The target is a MutT/nudix family protein from Bacillota.

Target sequence: MGYIMDLRKELPNPHRQLIMCSAGIIIIDKKGRVLLQKRTDNNKWGLPGGSLELGESFEEAAIREAYEEVGLKVKSLSLFNVYSGKECYNKYPNGDEIYNASSIFISNDYEGEVVLDGEESADAVFFNKIDIPPLEEVNPPDRIVIKDIIEKLNIEKYI

Starting minibinder sequence: PKTPKDLENNRWDRAAAERTEAKLRDVMEDLRDEGDPGSEAARWYREQIERHARKLARLLEKIAARQ

The predicted pose of the binder on its target:
């Protein structure tokens, strides 16, 4: 849904900086591995996730994006952390600028096996923490989350 | 739908198809409003249109296969 795109058409400067809300999710398998997906738009690794639709909670967005991008139906989740501020800046090729305010969830309670949509996600892999790709290969908005996963996530809580 | 799982999956995929169609229409409008067909913005809009169109087609095929 293009809520932000629709709003921009009504603005005197349609490319002005805006705040966008999004949700993402850390999916952990029974071996304590973290699911990352390779984005088709930049070939960088990141978490499943995306922008909220109108009327959608952060939790609903995280669950919807997990199904749409990697085919998993998340049954329960909890909040991992919230990310906002200067490090969450992004500029699109059309000149649109945003500061993303993201809620990142975590879940080990889901159904199904990974099935890629093929259009937004080119690959999806469960990584051991020690095998997580270097930050240069990580989608820039996801880098701060990946750092927190490596430094702060207690995998044993989710096994 | 052949099974309860197929019915549930089609409900999710129909919702995704509706959102994808809306995104496709929005980007097509942006491309029409772009004055320079060779611009970086116009190229990016065409890429998004192609991605959304393929995603929509794939969703509709999956729904049809479960009917």
């Amino acid at each position: 849904m293009g809520y932000i795109m629709d709003l921009r058409k009504e603005l005197p400067n349609p490319h002005r900086q805006l705040i966008m809300c999004s949700a993402g999710i850390i999916i952990i398998d029974k071996k304590g591995r973290v699911l990352l997906q390779k984005r088709t738009d930049n070939n960088k690794w990141g978490l499943p996730g995306g922008s909220l639709e109108l009327g959608e909670s952060f939790e609903e967005a995280a669950i919807r994006e997990a199904y749409e991008e990697v085919g998993l139906k998340v049954k329960s989740l909890s909040l991992f952390n919230v990310y906002s501020g200067k490090e969450c800046y992004n500029k699109y090729p059309n000149g649109d600028e945003i500061y993303n305010a993201s809620s990142i969830f975590i879940s080990n309670d889901y159904e199904g096996e990974v099935v890629l949509d093929g259009e937004e996600s080119a690959d999806a892999v469960f990584f051991n923490k020690i095998d997580i790709p270097p930050l240069e290969e990580v989608n820039p908005p996801d880098r701060i989350v990946i750092k927190d996963i490596i430094e702060k996530l207690n995998i044993e809580k989710y096994i | 739908p052949k099974t309860p799982k197929d019915l549930e999956n089609n409900r999710w995929d129909r919702a995704a198809a509706e959102r994808t169609e809306a995104k496709l229409r929005d980007v097509m409008e942006d491309l029409r409003d772009e004055g320079d067909p060779g611009s970086e913005a116009a190229r990016w809009y065409r890429e998004q249109i192609e991605r959304h169109a393929r995603k929509l087609a794939r969703l509709l095929e999956k729904i049809a296969a479960r009917q």

All structures and changes in binding described here are computed predictions, not measurements.

Q: What does the swap R19Y do to the starting binder, the first template?

A: The calculation disfavors it. The binder's Arg19, on helix 1, rests against the target's Glu53 and forms a salt bridge with Glu68, despite the target's positive Arg64 nearby. With tyrosine, the binder cannot be placed reliably, perhaps because a neutral ring cannot replace the charge pairing.

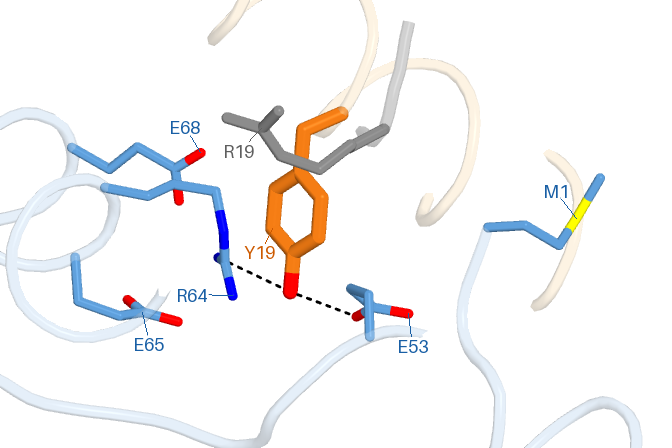
R19Y with the old side chain in gray, the new one in orange, and target residues including Glu53, Arg64 and Glu68 in blue. Here and below, any dashes link polar atoms that lie close in one sampled model; a bond that most other predictions lack is treated as absent in the text.

Q: How does R51D, on helix 2, fare?

A: It is disfavored. The binder's Arg51 hydrogen-bonds to the backbone of the target's Thr40 and lies against Asp41. Aspartate leaves the binding position uncertain, plausibly because it is shorter and brings negative charge to an acidic surface.

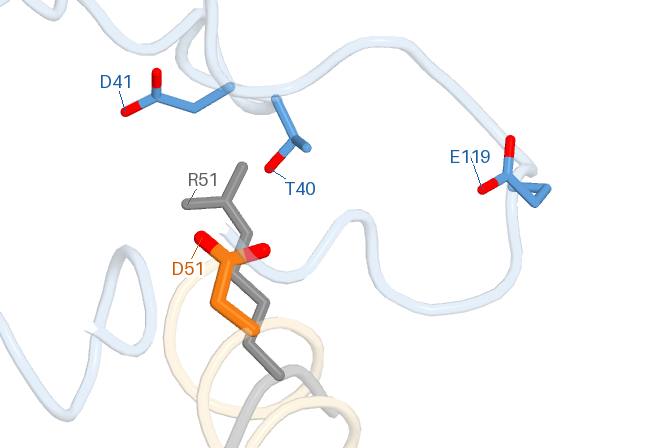
R51D beside the target's Thr40, Asp41 and Glu119.

Q: What happens with K55L?

A: This swap is disfavored too. The binder's Lys55, on helix 2, bridges to the target's Glu68 and Glu120 and touches Glu119. Leucine offers these carboxylates no charge partner, which may explain why no dependable complex emerges.

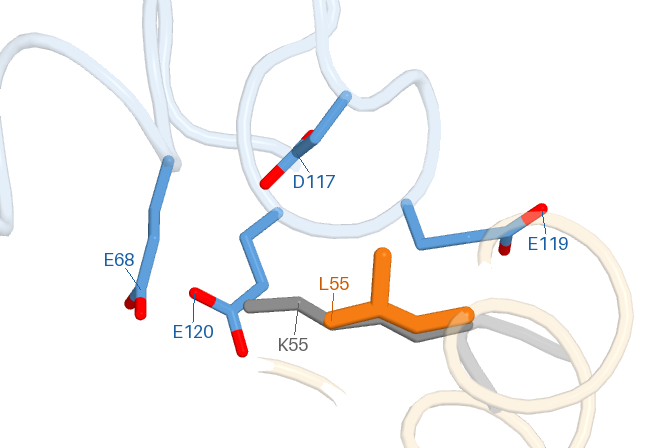
K55L among the target's Glu68, Asp117, Glu119 and Glu120.

Q: And E40L?

A: The calculation is indifferent, so the template stays. The binder's Glu40, on helix 2, leans on the target's loop residue Pro93, which leucine only grazes. Neither the charge nor the closer contact seems essential.

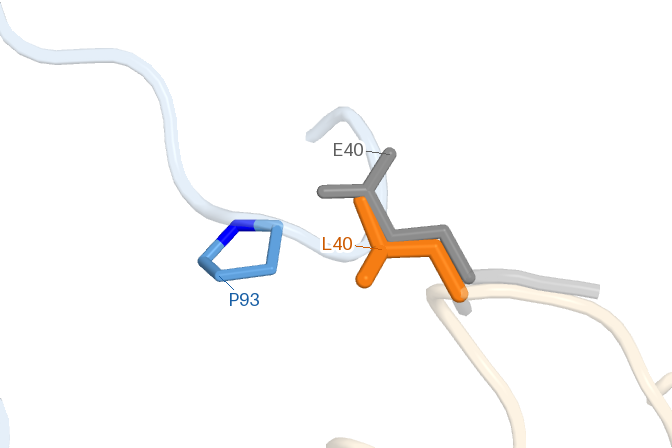
E40L next to the target's Pro93.

Q: What is the effect of R14Q?

A: It is favored by the calculation and enters the template. Neither arginine nor glutamine at this helix 1 position keeps in contact with the target, so the contacts do not explain the gain.

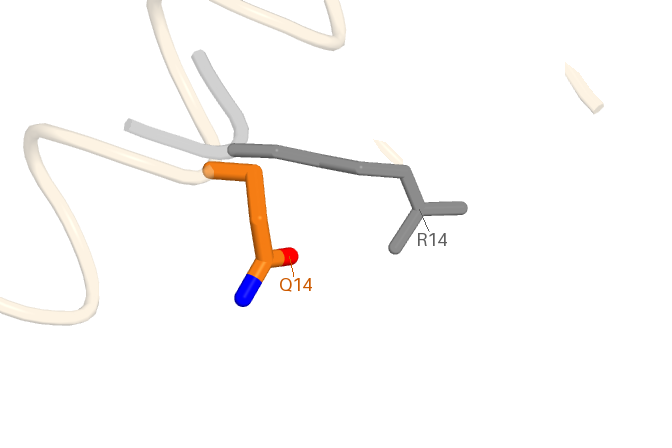
R14Q, with no target residue near enough to draw.

Q: How does A16R/R19K/E40H compare with the new template?

A: It is strongly disfavored. In the template, the binder's Ala16 and Arg19 both meet the target's Glu68, and its Glu40 meets the target's Pro93. The variant has no trustworthy placement. Crowding or altered charge pairing near Glu68 is possible, but no single swap can be blamed.

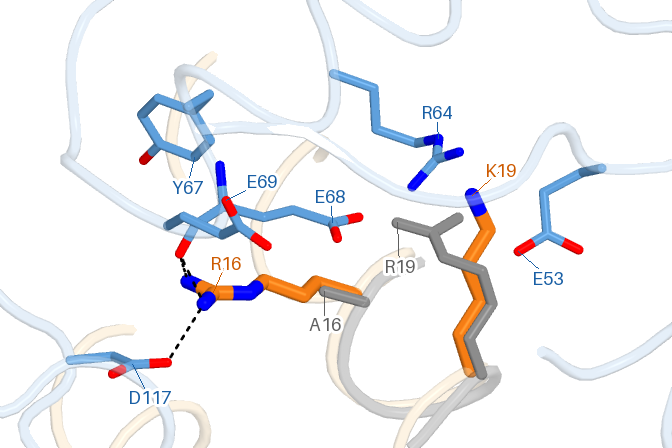
R19K and A16R near the target's Glu53, Arg64, Tyr67 and Glu68.

Q: What comes of R58K?

A: Predicted binding is about the same, and the template keeps Arg58 on helix 2. Lysine preserves the hydrogen bond to the backbone of the target's Asp117 and adds contact with Glu119. Either long, positive side chain appears to suit this acidic loop.

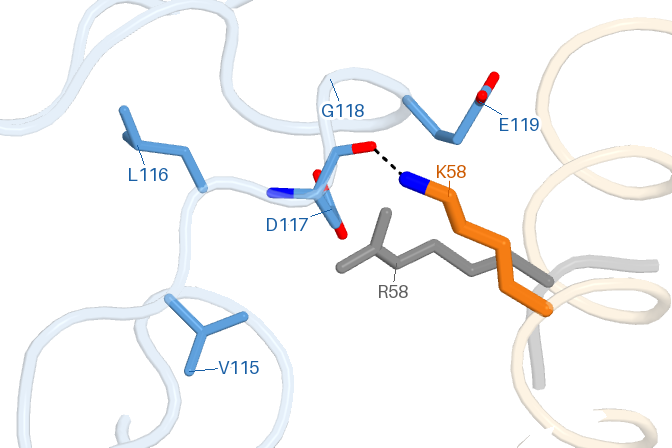
R58K along the target's Val115 to Glu119.

Q: What about A16H/W44V/R51E?

A: The calculation strongly disfavors it and cannot settle where the binder sits. In the template, Ala16 touches the target's Glu68, Trp44 covers the target's Tyr92, Pro93 and Asn94, and Arg51 meets the target's Asp41. Valine offers much less surface, and an acid at 51 echoes R51D, but this trial does not separate the effects.

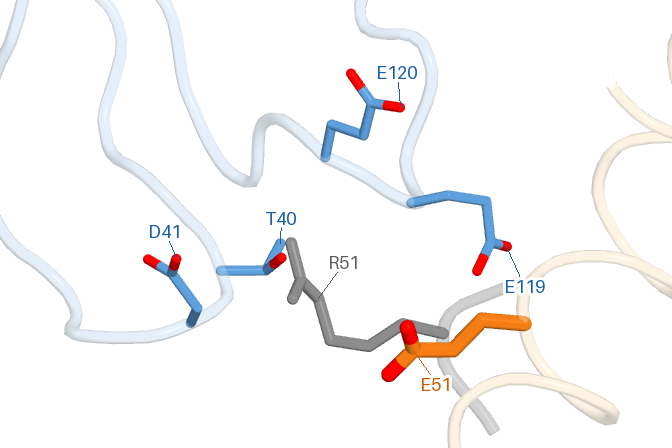
R51E with the target's Thr40, Asp41, Glu119 and Glu120.

Q: Where does D26Y lead?

A: The result is neutral, and the swap is not kept. The binder's Asp26, on helix 1, touches the target's Met5 and Lys9 but sits near the like-charged Asp6. Tyrosine keeps those contacts and hydrogen-bonds to Asp6, while the binder's Lys23 settles against Met5. The chemistry looks more suitable, yet brings no clear predicted gain.

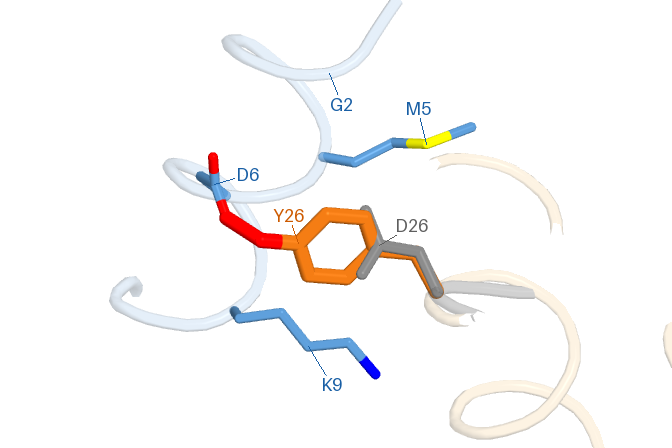
D26Y facing the target's Met5, Asp6 and Lys9.

Q: How is D13H judged?

A: It is disfavored. The binder's Asp13, on helix 1, lies against the target's Tyr67 and hydrogen-bonds to it. Histidine bonds instead to the backbone of the target's Leu116, and the binder shifts. Its Trp12 finds new partners, but its Asn9 and Ala16 lose their contacts with the target's Lys73 and Glu68, respectively. Aspartate may help hold the helix in register.

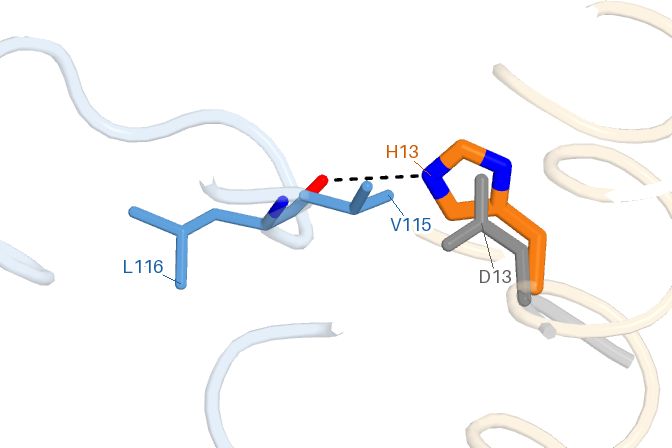
D13H near the target's Val115 and Leu116, with the old binder laid onto the new pose.

Q: What does K23L do?

A: The calculation has no real preference, so Lys23 stays. From helix 1, it brushes the target's Met1 and Met5, whereas leucine sits more firmly against Met1. That hydrophobic contact apparently adds little.

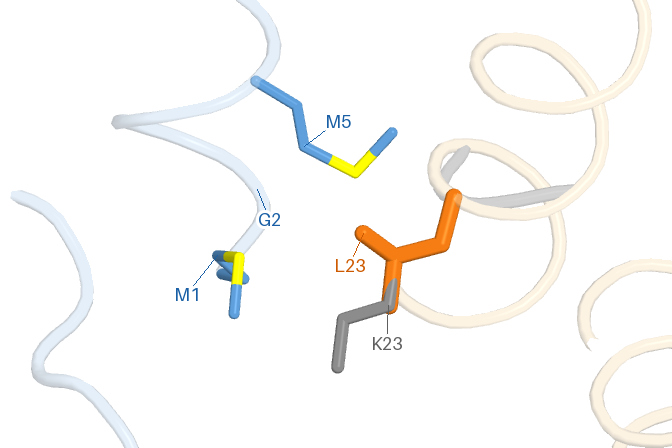
K23L beside the target's Met1, Gly2 and Met5.

Q: And Y45W?

A: This swap is strongly disfavored. The binder's Tyr45, on helix 2, rests on the target's Asn94 and hydrogen-bonds to it. Tryptophan, bulkier and lacking the hydroxyl, contacts the target's Met5 instead. New salt bridges to the target's Lys9 and Glu119 do not compensate, suggesting that the link to Asn94 matters greatly.

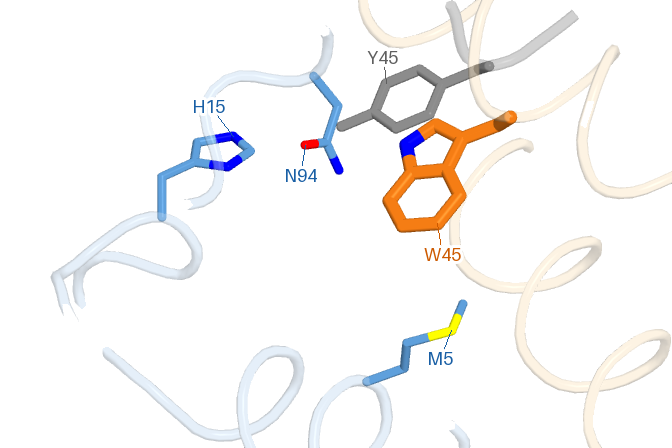
Y45W among the target's Met5, His15 and Asn94.

Q: How does K55H turn out?

A: The calculation disfavors it. The binder's Lys55 pairs with the target's Glu68 and Glu120, whereas histidine, shorter and mostly uncharged, makes no lasting contact. Together with K55L, this points to a need for reach and positive charge.

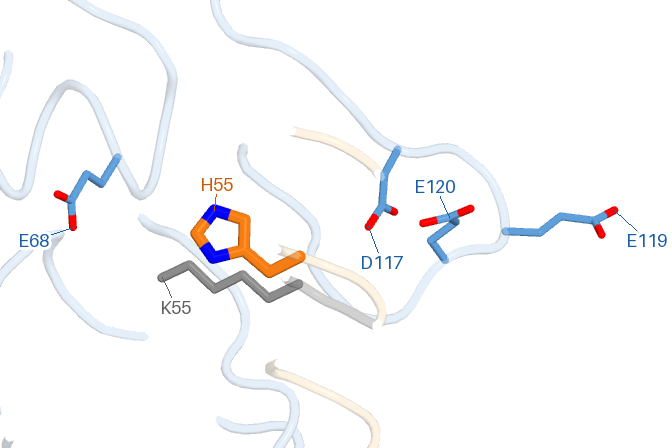
K55H with the target's Glu68, Asp117, Glu119 and Glu120.

Q: What follows from E8S/D26N/Y45Q?

A: The combination is strongly disfavored. On helix 1, Ser8 gives up Glu8's salt bridge to the target's Lys73, while Asn26 still touches the target's Met5 and Lys9. The binder's Gln45 loses the target's Asn94. That loss recalls Y45W, though its share here is unknown.

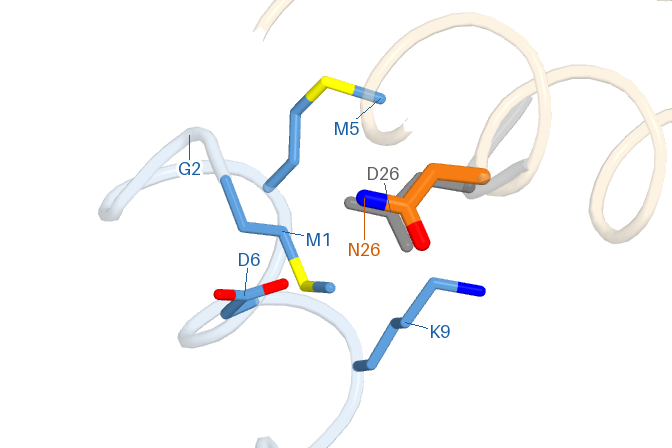
D26N near the target's Met5, Asp6 and Lys9.

Q: How does the calculation treat A16Y?

A: It comes out level, and the template stands. Like Ala16, tyrosine touches the target's Glu68, and it adds a hydrogen bond to that residue's backbone. The binder's Lys55 loses its bridge to Glu68, while bridges form to the target's Lys9 and Glu119, so the changes may cancel.

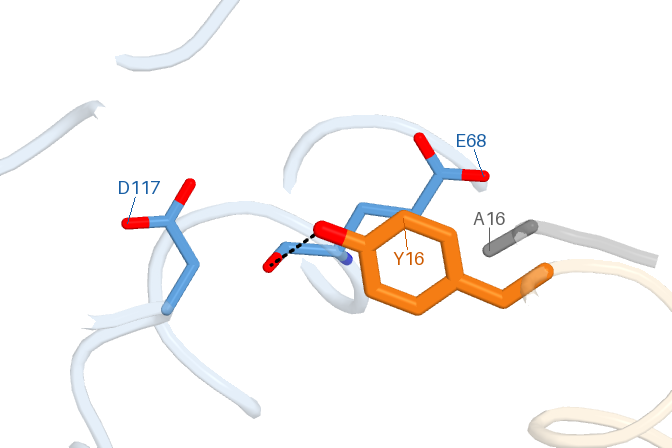
A16Y beside the target's Glu68 and Asp117.

Q: What about A16H alone?

A: It is favored and joins R14Q in the template. Histidine keeps alanine's contact with the target's Glu68. The binder's Lys55 trades Glu68 for the target's Asp117, and its Arg51 gains a hydrogen bond to the backbone of the target's Glu119, so the benefit may be indirect. The earlier A16H/W44V/R51E result therefore probably reflects the accompanying swaps.

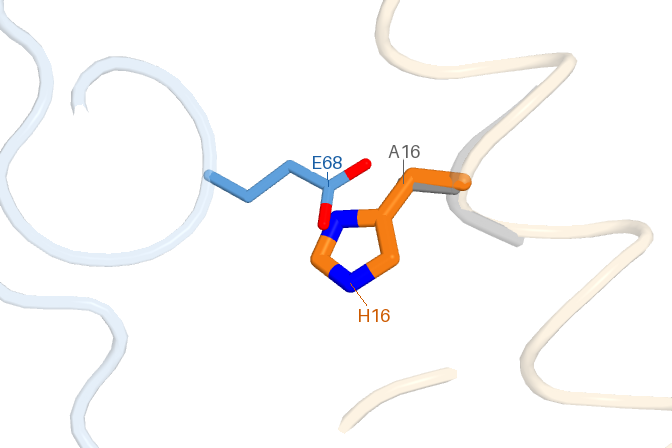
A16H against the target's Glu68.

Q: What happens with E8Y/H16N/D26Y?

A: The calculation strongly disfavors it. The binder's Tyr8 touches the target's Lys73 without the former salt bridge, Asn16 still meets the target's Glu68, and Tyr26 hydrogen-bonds to the target's Asp6. The binder's Arg51 loses its backbone bond to the target's Glu119. Giving up His16 may contribute, but that swap is not isolated.

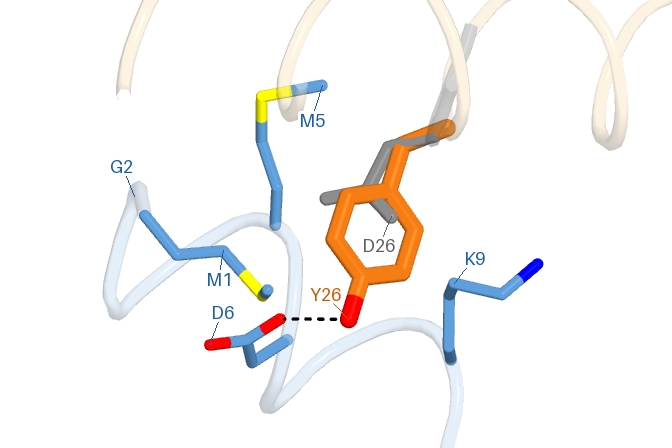
D26Y with the target's Met1, Met5, Asp6 and Lys9.

Q: How does W12L/D26Y/R58K fare?

A: It is favored and becomes the template. The binder's Leu12 keeps Trp12's contact with the target's Tyr67 but not Ile63. Tyr26 replaces a like-charge encounter with a hydrogen bond to the target's Asp6 and nestles against Met1 and Met5. Lys58 retains the backbone bond to the target's Asp117 and adds a salt bridge to Glu119, while the binder's Glu8 loses its bridge to the target's Lys73. D26Y and R58K are each neutral on an earlier template and W12L is untested alone, so the credit belongs to the set.

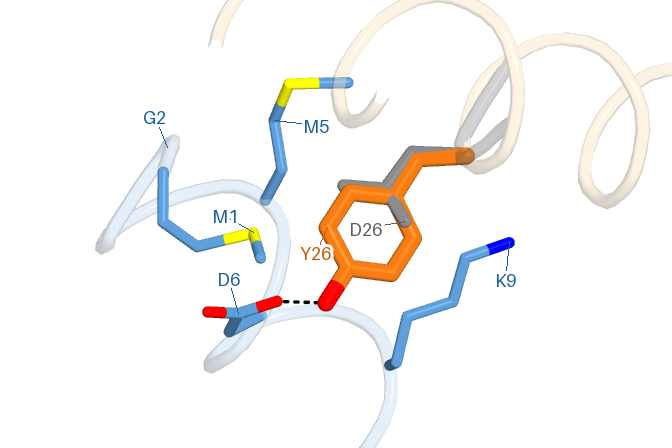
D26Y alongside the target's Met1, Met5, Asp6 and Lys9.

Q: What is the effect of N9W/E29W/W44M?

A: It is strongly disfavored. The new tryptophans touch the target's Lys73 and Lys9, but without the hydrogen bond of the binder's Asn9 or the salt bridge of its Glu29. Met44 reaches only Pro93 of the target patch that Trp44 covers. The binder shifts, its Asp30 releasing the target's Lys9 and its Tyr45 losing the bond to the target's Asn94. New contacts around the target's Arg64 and Glu53 apparently cannot offset these combined losses.

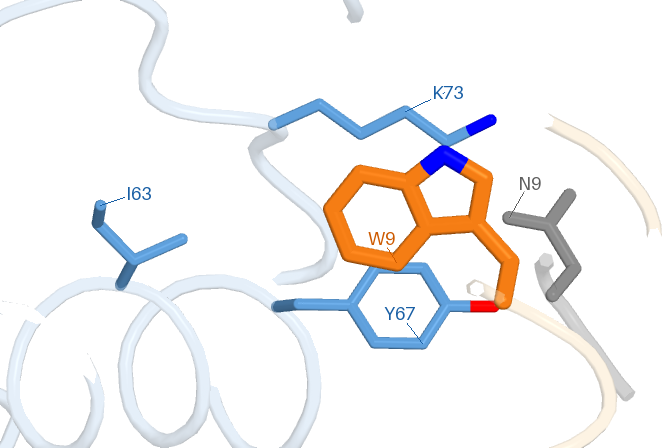
N9W near the target's Ile63, Tyr67 and Lys73, with the old binder laid onto the new pose.

Q: Which design comes out best overall?

A: It carries W12L/R14Q/A16H/D26Y/R58K. The calculation strongly favors it over the start and models its interface with confidence.

Final sequence: PKTPKDLENNRLDQAHAERTEAKLRYVMEDLRDEGDPGSEAARWYREQIERHARKLAKLLEKIAARQ

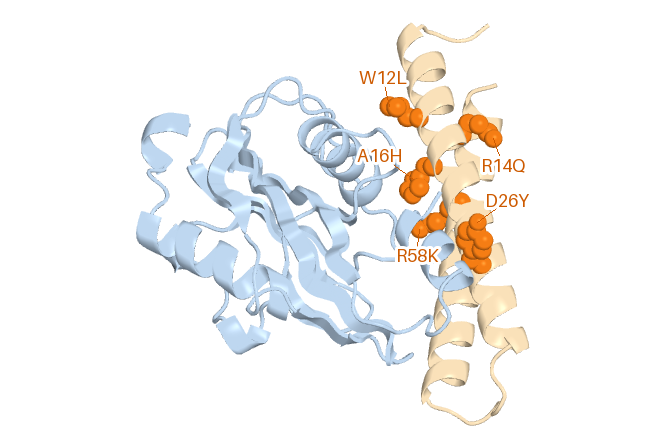
The final complex, with the target in pale blue, the binder in pale orange and the side chains that differ from the start as orange spheres.

Q: What does this target want from a binder?

A: The predictions favor long, positive side chains facing the target's acidic Asp41, Glu68, Asp117, Glu119 and Glu120. The binder supplies Arg19, Arg51, Lys55, the untested Arg54, and lysine or arginine at 58. They also favor the binder's Tyr45 bonding to the target's Asn94, with Trp44 covering the same patch, although Trp44 is only ever swapped in combinations.

On helix 1, the preferred pattern has Asp13 bonding to the target's Tyr67, His16 against the target's Glu68, and Gln14 away from the interface. Leu12 and Tyr26 are favored together with Lys58, and the binder's Asn9, Glu29 and Asp30 give the target's lysines polar partners. Binder positions 23 and 40 tolerate leucine without benefit.

The predictions argue against removing or reversing the positive charge at binder positions 19, 51 and 55, and against trading the hydrogen bonds of Asp13 or Tyr45 for extra bulk.